Engineer: The target is a thioesterase domain-containing protein: MRSEIMDGILRHIHPSGGIENAKLLEVSPGHAKLSVEITQKALNLYGNVHGGFLFSLCDTAAGMSTYAYETANVTECSSINFLRGVNTGTIYIESNAIHKGRKTVVNQVTVTNDAGKLVASASFTMFLIAPI

The starting design is a 94-residue minibinder: GLRAEMKAALKKLGFSKKEQDESVDNALEFARRVKEEKAKAKDEEVSVSLKIRGPLRNFNLVLMVLFQLLSQYVGLDLYGAKVSVRQVLSPKSQ

Where do they meet?

Analyst: The binder's second strand pairs with the target's strand from Glu76 to Phe82. Its third helix lies against target Gly52, Phe55, Ser56 and Asp59, and the connecting loop reaches target Tyr46. All complexes here are modelled, so structures and outcomes alike are predictions, not measurements.

Engineer: What does Ala81Tyr do? The binder's alanine forms a backbone hydrogen bond with target Phe82.

Analyst: Computed binding drops sharply, and the mutant has no reliable placement. That backbone bond needs no particular side chain, so the contacts leave the loss unexplained.

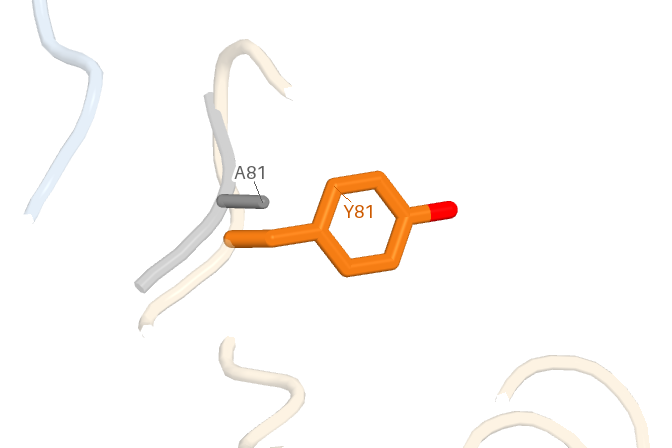
Ala81Tyr, with the old side chain gray and the new orange; target residues, blue in close-ups, are too distant to appear. Each close-up shows one of several predicted models, with close polar atoms joined by dashes; the text follows the consensus of the predictions, so the two can differ.

Engineer: And Glu5Met, in the first helix, where the glutamate has no lasting target contact?

Analyst: Computed binding goes down. Methionine makes no lasting contact either. Binder Met64 gains contact with target Ser56, while binder Glu45 loses its hydrogen bond to target Asn81, suggesting an indirect effect.

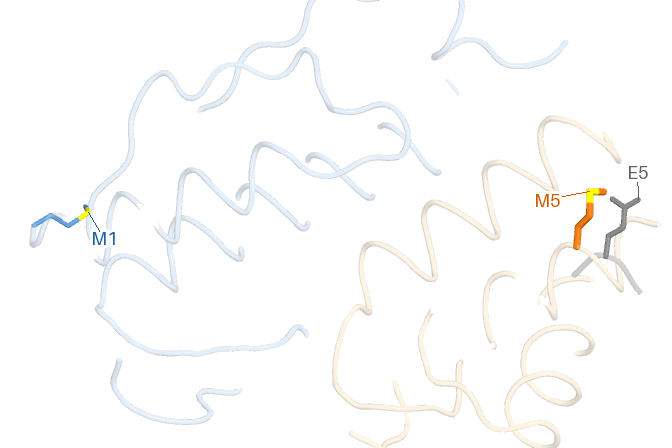
Glu5Met, shown with target Met1.

Engineer: Binder Phe67, in the third helix, rests on target Gly52. What about Phe67Lys?

Analyst: Computed binding falls steeply, with no dependable pose. Glycine probably leaves a flat surface that suits a ring and poorly accommodates a buried charge.

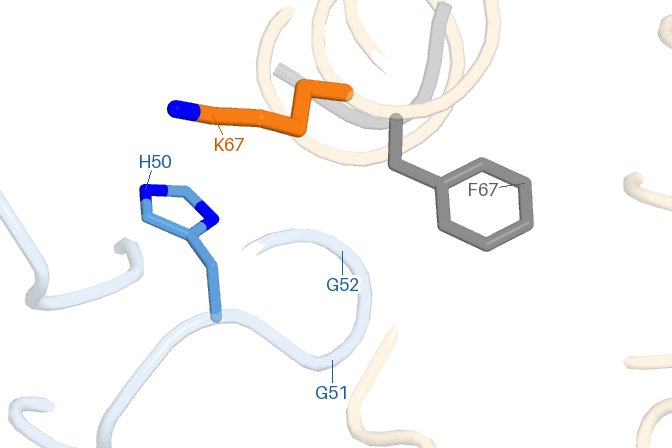
Phe67Lys beside target His50, Gly51 and Gly52.

Engineer: Tyr79Ala changes a loop residue lying against target Leu83, Arg84 and Gly85. What follows?

Analyst: Computed binding goes down, and the placement becomes uncertain. Alanine may be too short to cover that target loop.

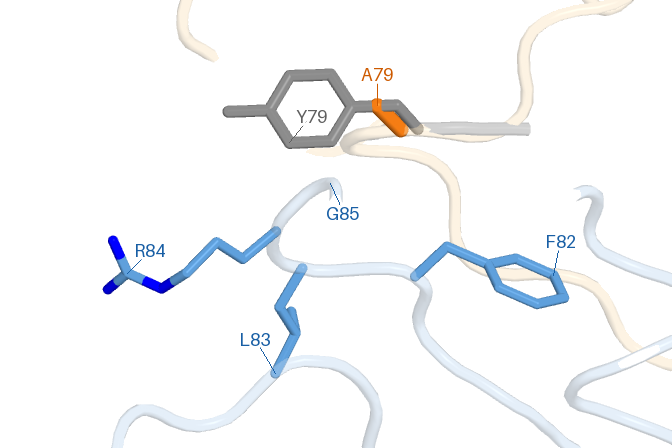
Tyr79Ala with target Phe82 through Gly85.

Engineer: How about Leu63Ile, where the third helix meets target Phe55?

Analyst: Computed binding goes up, making this the working design. Isoleucine keeps that contact, while binder Met64 now reaches target Gly52 and binder Phe67 reaches target Gly51. The different branching may seat the helix more closely.

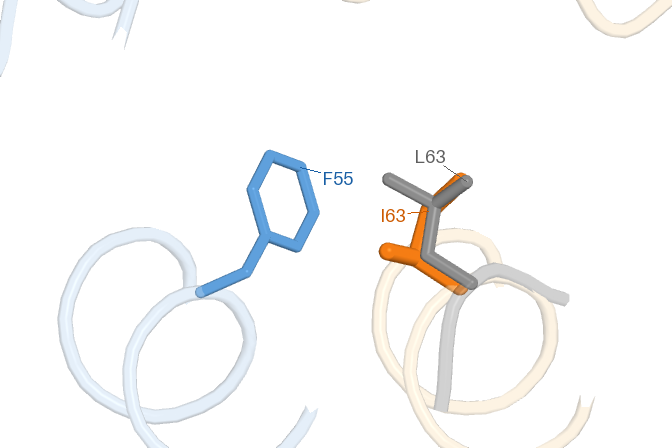
Leu63Ile against target Phe55.

Engineer: Take Gly80Ser/Val85Glu. These strand residues pair with the backbones of target Phe82 and Ser78 respectively, and the valine also touches target Phe55.

Analyst: Computed binding goes far down, and no convincing complex emerges. A carboxylate beside the target's ring could be costly, or serine could crowd the strand's start; their effects can't be separated.

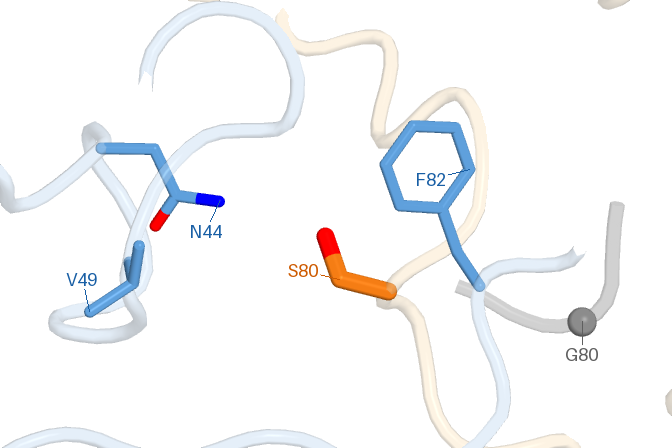
Gly80Ser laid onto the earlier design's pose, with target Asn44, Val49 and Phe82.

Engineer: And Gln72Ile/Gln87Tyr? The first glutamine, in the helix, grazes target Leu45; the second pairs with the backbone of target Glu76.

Analyst: There is a large fall in computed binding, and the pose is unresolved. Either larger hydrophobic surface might fit poorly, but neither can be singled out.

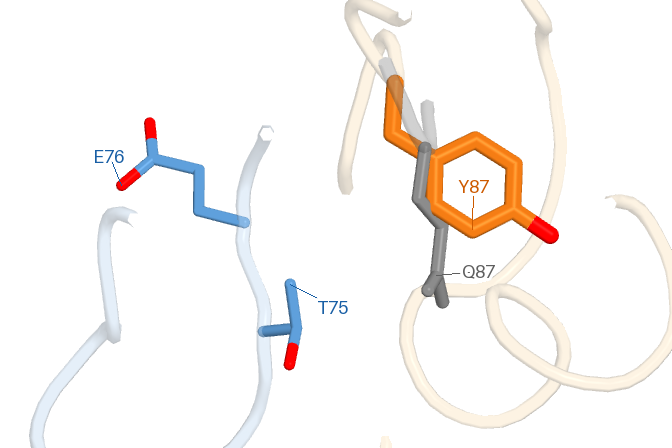
Gln87Tyr near target Thr75 and Glu76.

Engineer: What about Tyr79Ile/Ser84Asn? In the working design, the tyrosine leans on target Arg84, and the strand's serine skims target Ser78 and Ser79.

Analyst: Computed binding rises, and both mutations are carried forward. Isoleucine only brushes target Phe82 through Gly85, while asparagine hydrogen-bonds to target Ser79. Binder Gln87 also gains a bond to target Thr75's backbone. Asparagine's longer reach plausibly helps, though neither mutation is tested alone.

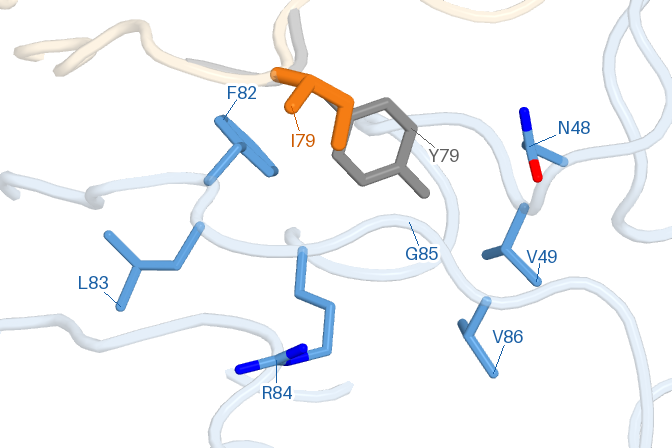
Tyr79Ile among target Asn48, Val49 and Phe82 through Val86.

Engineer: What does Ala81Phe do at the position paired with target Phe82?

Analyst: Computed binding holds about level, so the working design stays. The backbone bond survives and binder Ile79 settles against target Phe82, but binder Gln68 loses target His50 and binder Gln87 loses its bond to target Thr75. Bulk alone therefore seems not to explain the tyrosine result; the hydroxyl or the intervening mutations may matter.

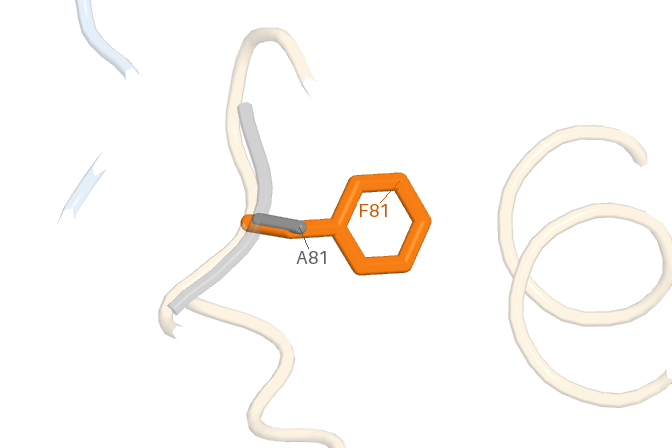
Ala81Phe, with no target residue near enough to draw.

Engineer: Consider Glu45Thr/Val85Phe. The loop glutamate now scarcely reaches target Asn81, and the valine contacts target Phe55 and Ser78.

Analyst: Computed binding is essentially unchanged, and the pair isn't kept. Threonine stays marginal, while phenylalanine keeps valine's contacts and adds target Ile80. Elsewhere, gains at target Asn44, Tyr46 and Phe55 may offset losses at target His50 and Thr75.

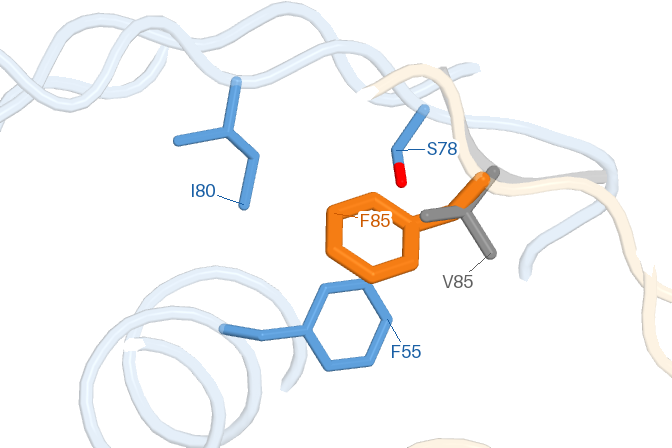
Val85Phe with target Phe55, Ser78 and Ile80.

Engineer: In the third helix, binder Asn60 hydrogen-bonds to target Ser56 and Thr60 and presses against target Ser56 and Asp59. How does Asn60Met fare?

Analyst: Computed binding goes down. Methionine retains the packing and has a backbone bond to target Ser56, but the bond to target Thr60 disappears, and binder Leu61 leaves target His14. A long side chain may crowd this polar patch without compensating bonds.

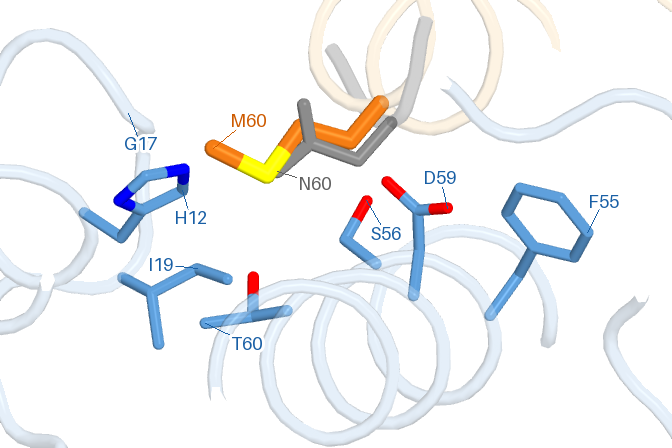
Asn60Met with target residues including Ser56, Asp59 and Thr60.

Engineer: And Phe67Tyr/Arg86Met? The ring covers target Gly51 and Gly52, and the strand's arginine lies on target Cys77.

Analyst: Computed binding drops a long way. Tyrosine still covers both glycines, methionine hardly reaches target Glu76 and Cys77, and binder Gln68 loses target His50. A buried hydroxyl, looser strand packing or both could be responsible.

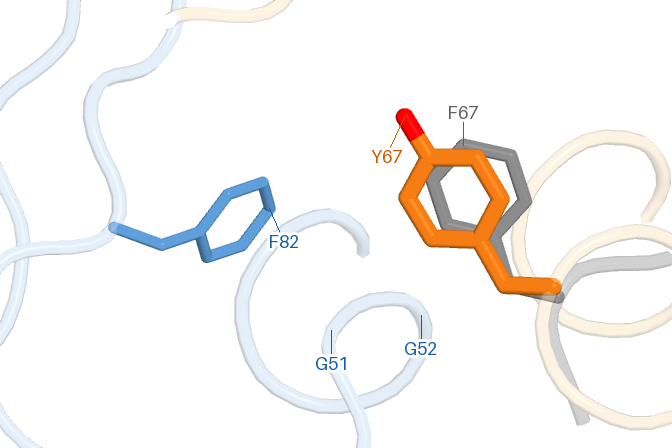
Phe67Tyr beside target Gly51, Gly52 and Phe82.

Engineer: What about Asn60Gly, replacing the asparagine that contacts target Ser56, Asp59 and Thr60?

Analyst: Computed binding goes up greatly, and this mutant becomes the working design. Glycine's backbone hydrogen-bonds to target Asp59. Binder Met64 adds target Phe53, and binder Gly75 and Asp77 engage target Tyr46. Removing the side chain probably lets the helix and following loop settle closer.

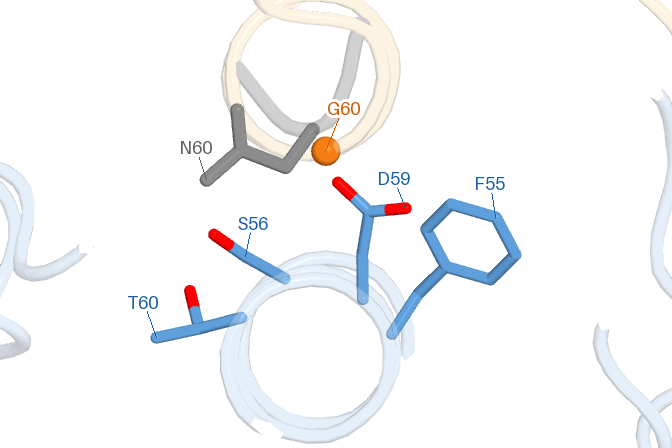
Asn60Gly facing target Phe55, Ser56, Asp59 and Thr60.

Engineer: What does Lys82Gly do in the strand, where the lysine lies along target Asn81?

Analyst: Computed binding declines. Glycine only grazes target Ile80 and Asn81, and binder Leu61 loses target His14. It likely sacrifices packing and makes the strand more flexible.

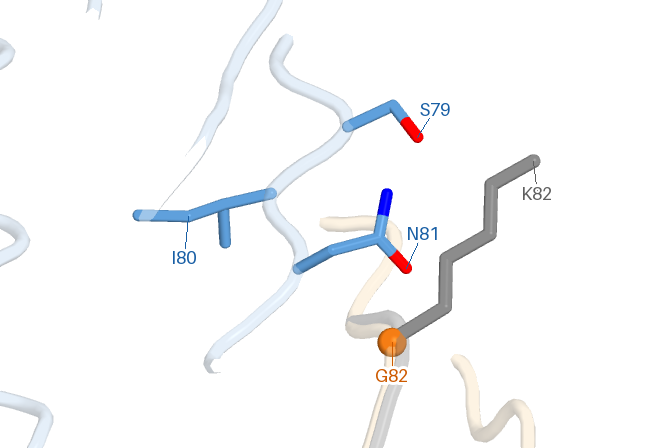
Lys82Gly opposite target Ser79, Ile80 and Asn81.

Engineer: And Leu61Met, at the helix's contact with target His14?

Analyst: Computed binding barely moves, so leucine stays. Methionine touches the same histidine, suggesting that either nonpolar chain serves.

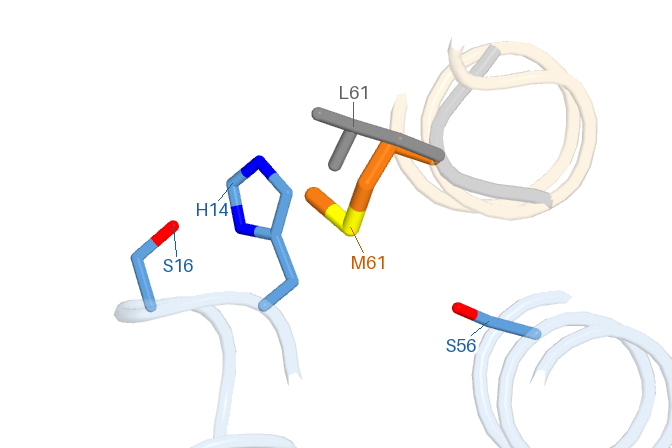
Leu61Met near target His14, Ser16 and Ser56.

Engineer: How about Gly60Ser/Leu61Lys? The glycine bonds to target Asp59, and the leucine meets target His14.

Analyst: Computed binding falls heavily. Serine hydrogen-bonds to target His14 and touches target Ser56 and Asp59, lysine keeps the histidine contact, and binder Phe67 adds target Gly51. Those contacts don't explain the fall. Serine may restore crowding, or lysine's charge may be unwelcome.

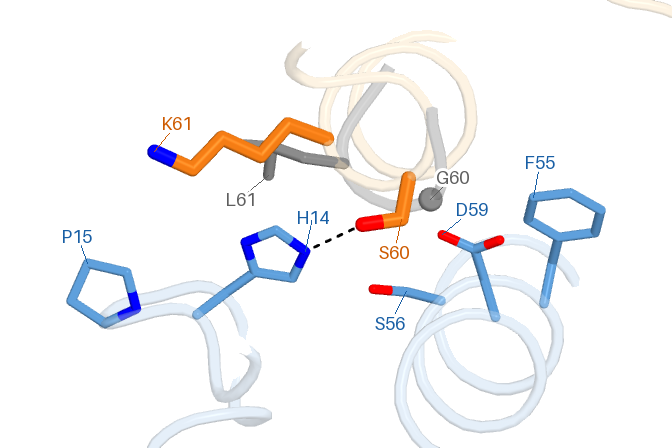
Gly60Ser/Leu61Lys with target His14, Pro15, Phe55, Ser56 and Asp59.

Engineer: And Gln87Leu? The glutamine's side chain bonds to target Thr75's backbone, while its own backbone pairs with target Glu76.

Analyst: Computed binding goes down. The pairing remains, but leucine cannot make the side-chain hydrogen bond, which probably accounts for the loss.

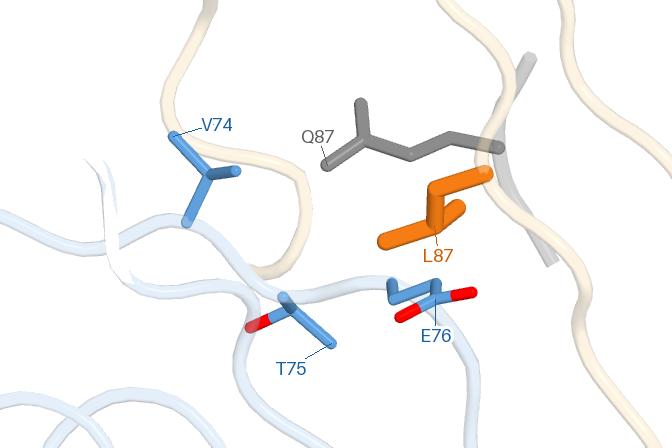
Gln87Leu beside target Val74, Thr75 and Glu76.

Engineer: Which design ranks highest overall?

Analyst: The one carrying Asn60Gly/Leu63Ile/Tyr79Ile/Ser84Asn, with a confidently modelled interface and computed binding far above the start: GLRAEMKAALKKLGFSKKEQDESVDNALEFARRVKEEKAKAKDEEVSVSLKIRGPLRNFGLVIMVLFQLLSQYVGLDLIGAKVNVRQVLSPKSQ

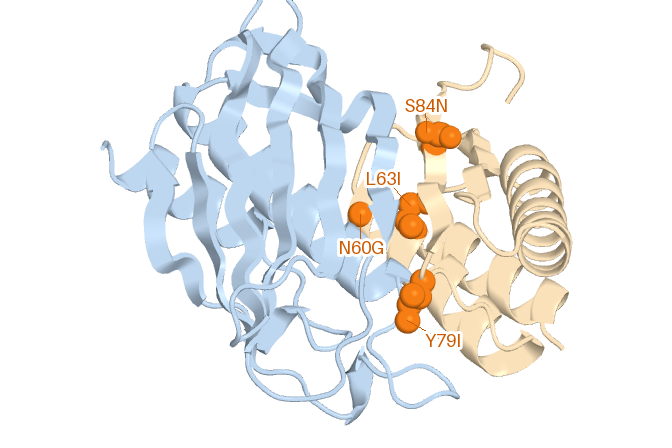
The final complex, with the target pale blue, the binder pale orange and side chains that differ from the start as orange spheres.

Engineer: What does this target want from a binder?

Analyst: The predictions favor a paired strand beside a close-fitting helix. Binder positions 80, 81, 83, 85 and 87 supply backbone bonds along target Glu76 to Phe82. Amides at binder 84 and 87 add side-chain bonds, while a hydrophobic residue at 85 meets target Phe55.

On the binder's helix, they favor glycine at 60, leucine or methionine at 61, isoleucine at 63 and phenylalanine at 67 over target Gly52, with binder Met64 packed alongside. In the binder's loop, position 79 seems to need more than alanine.

They argue against methionine at binder 60, lysine at 67, tyrosine at 81, glycine at 82 and leucine at 87. Charges at 61 and 85 and tyrosine at 67 are also suspect, though that evidence comes only from paired mutations.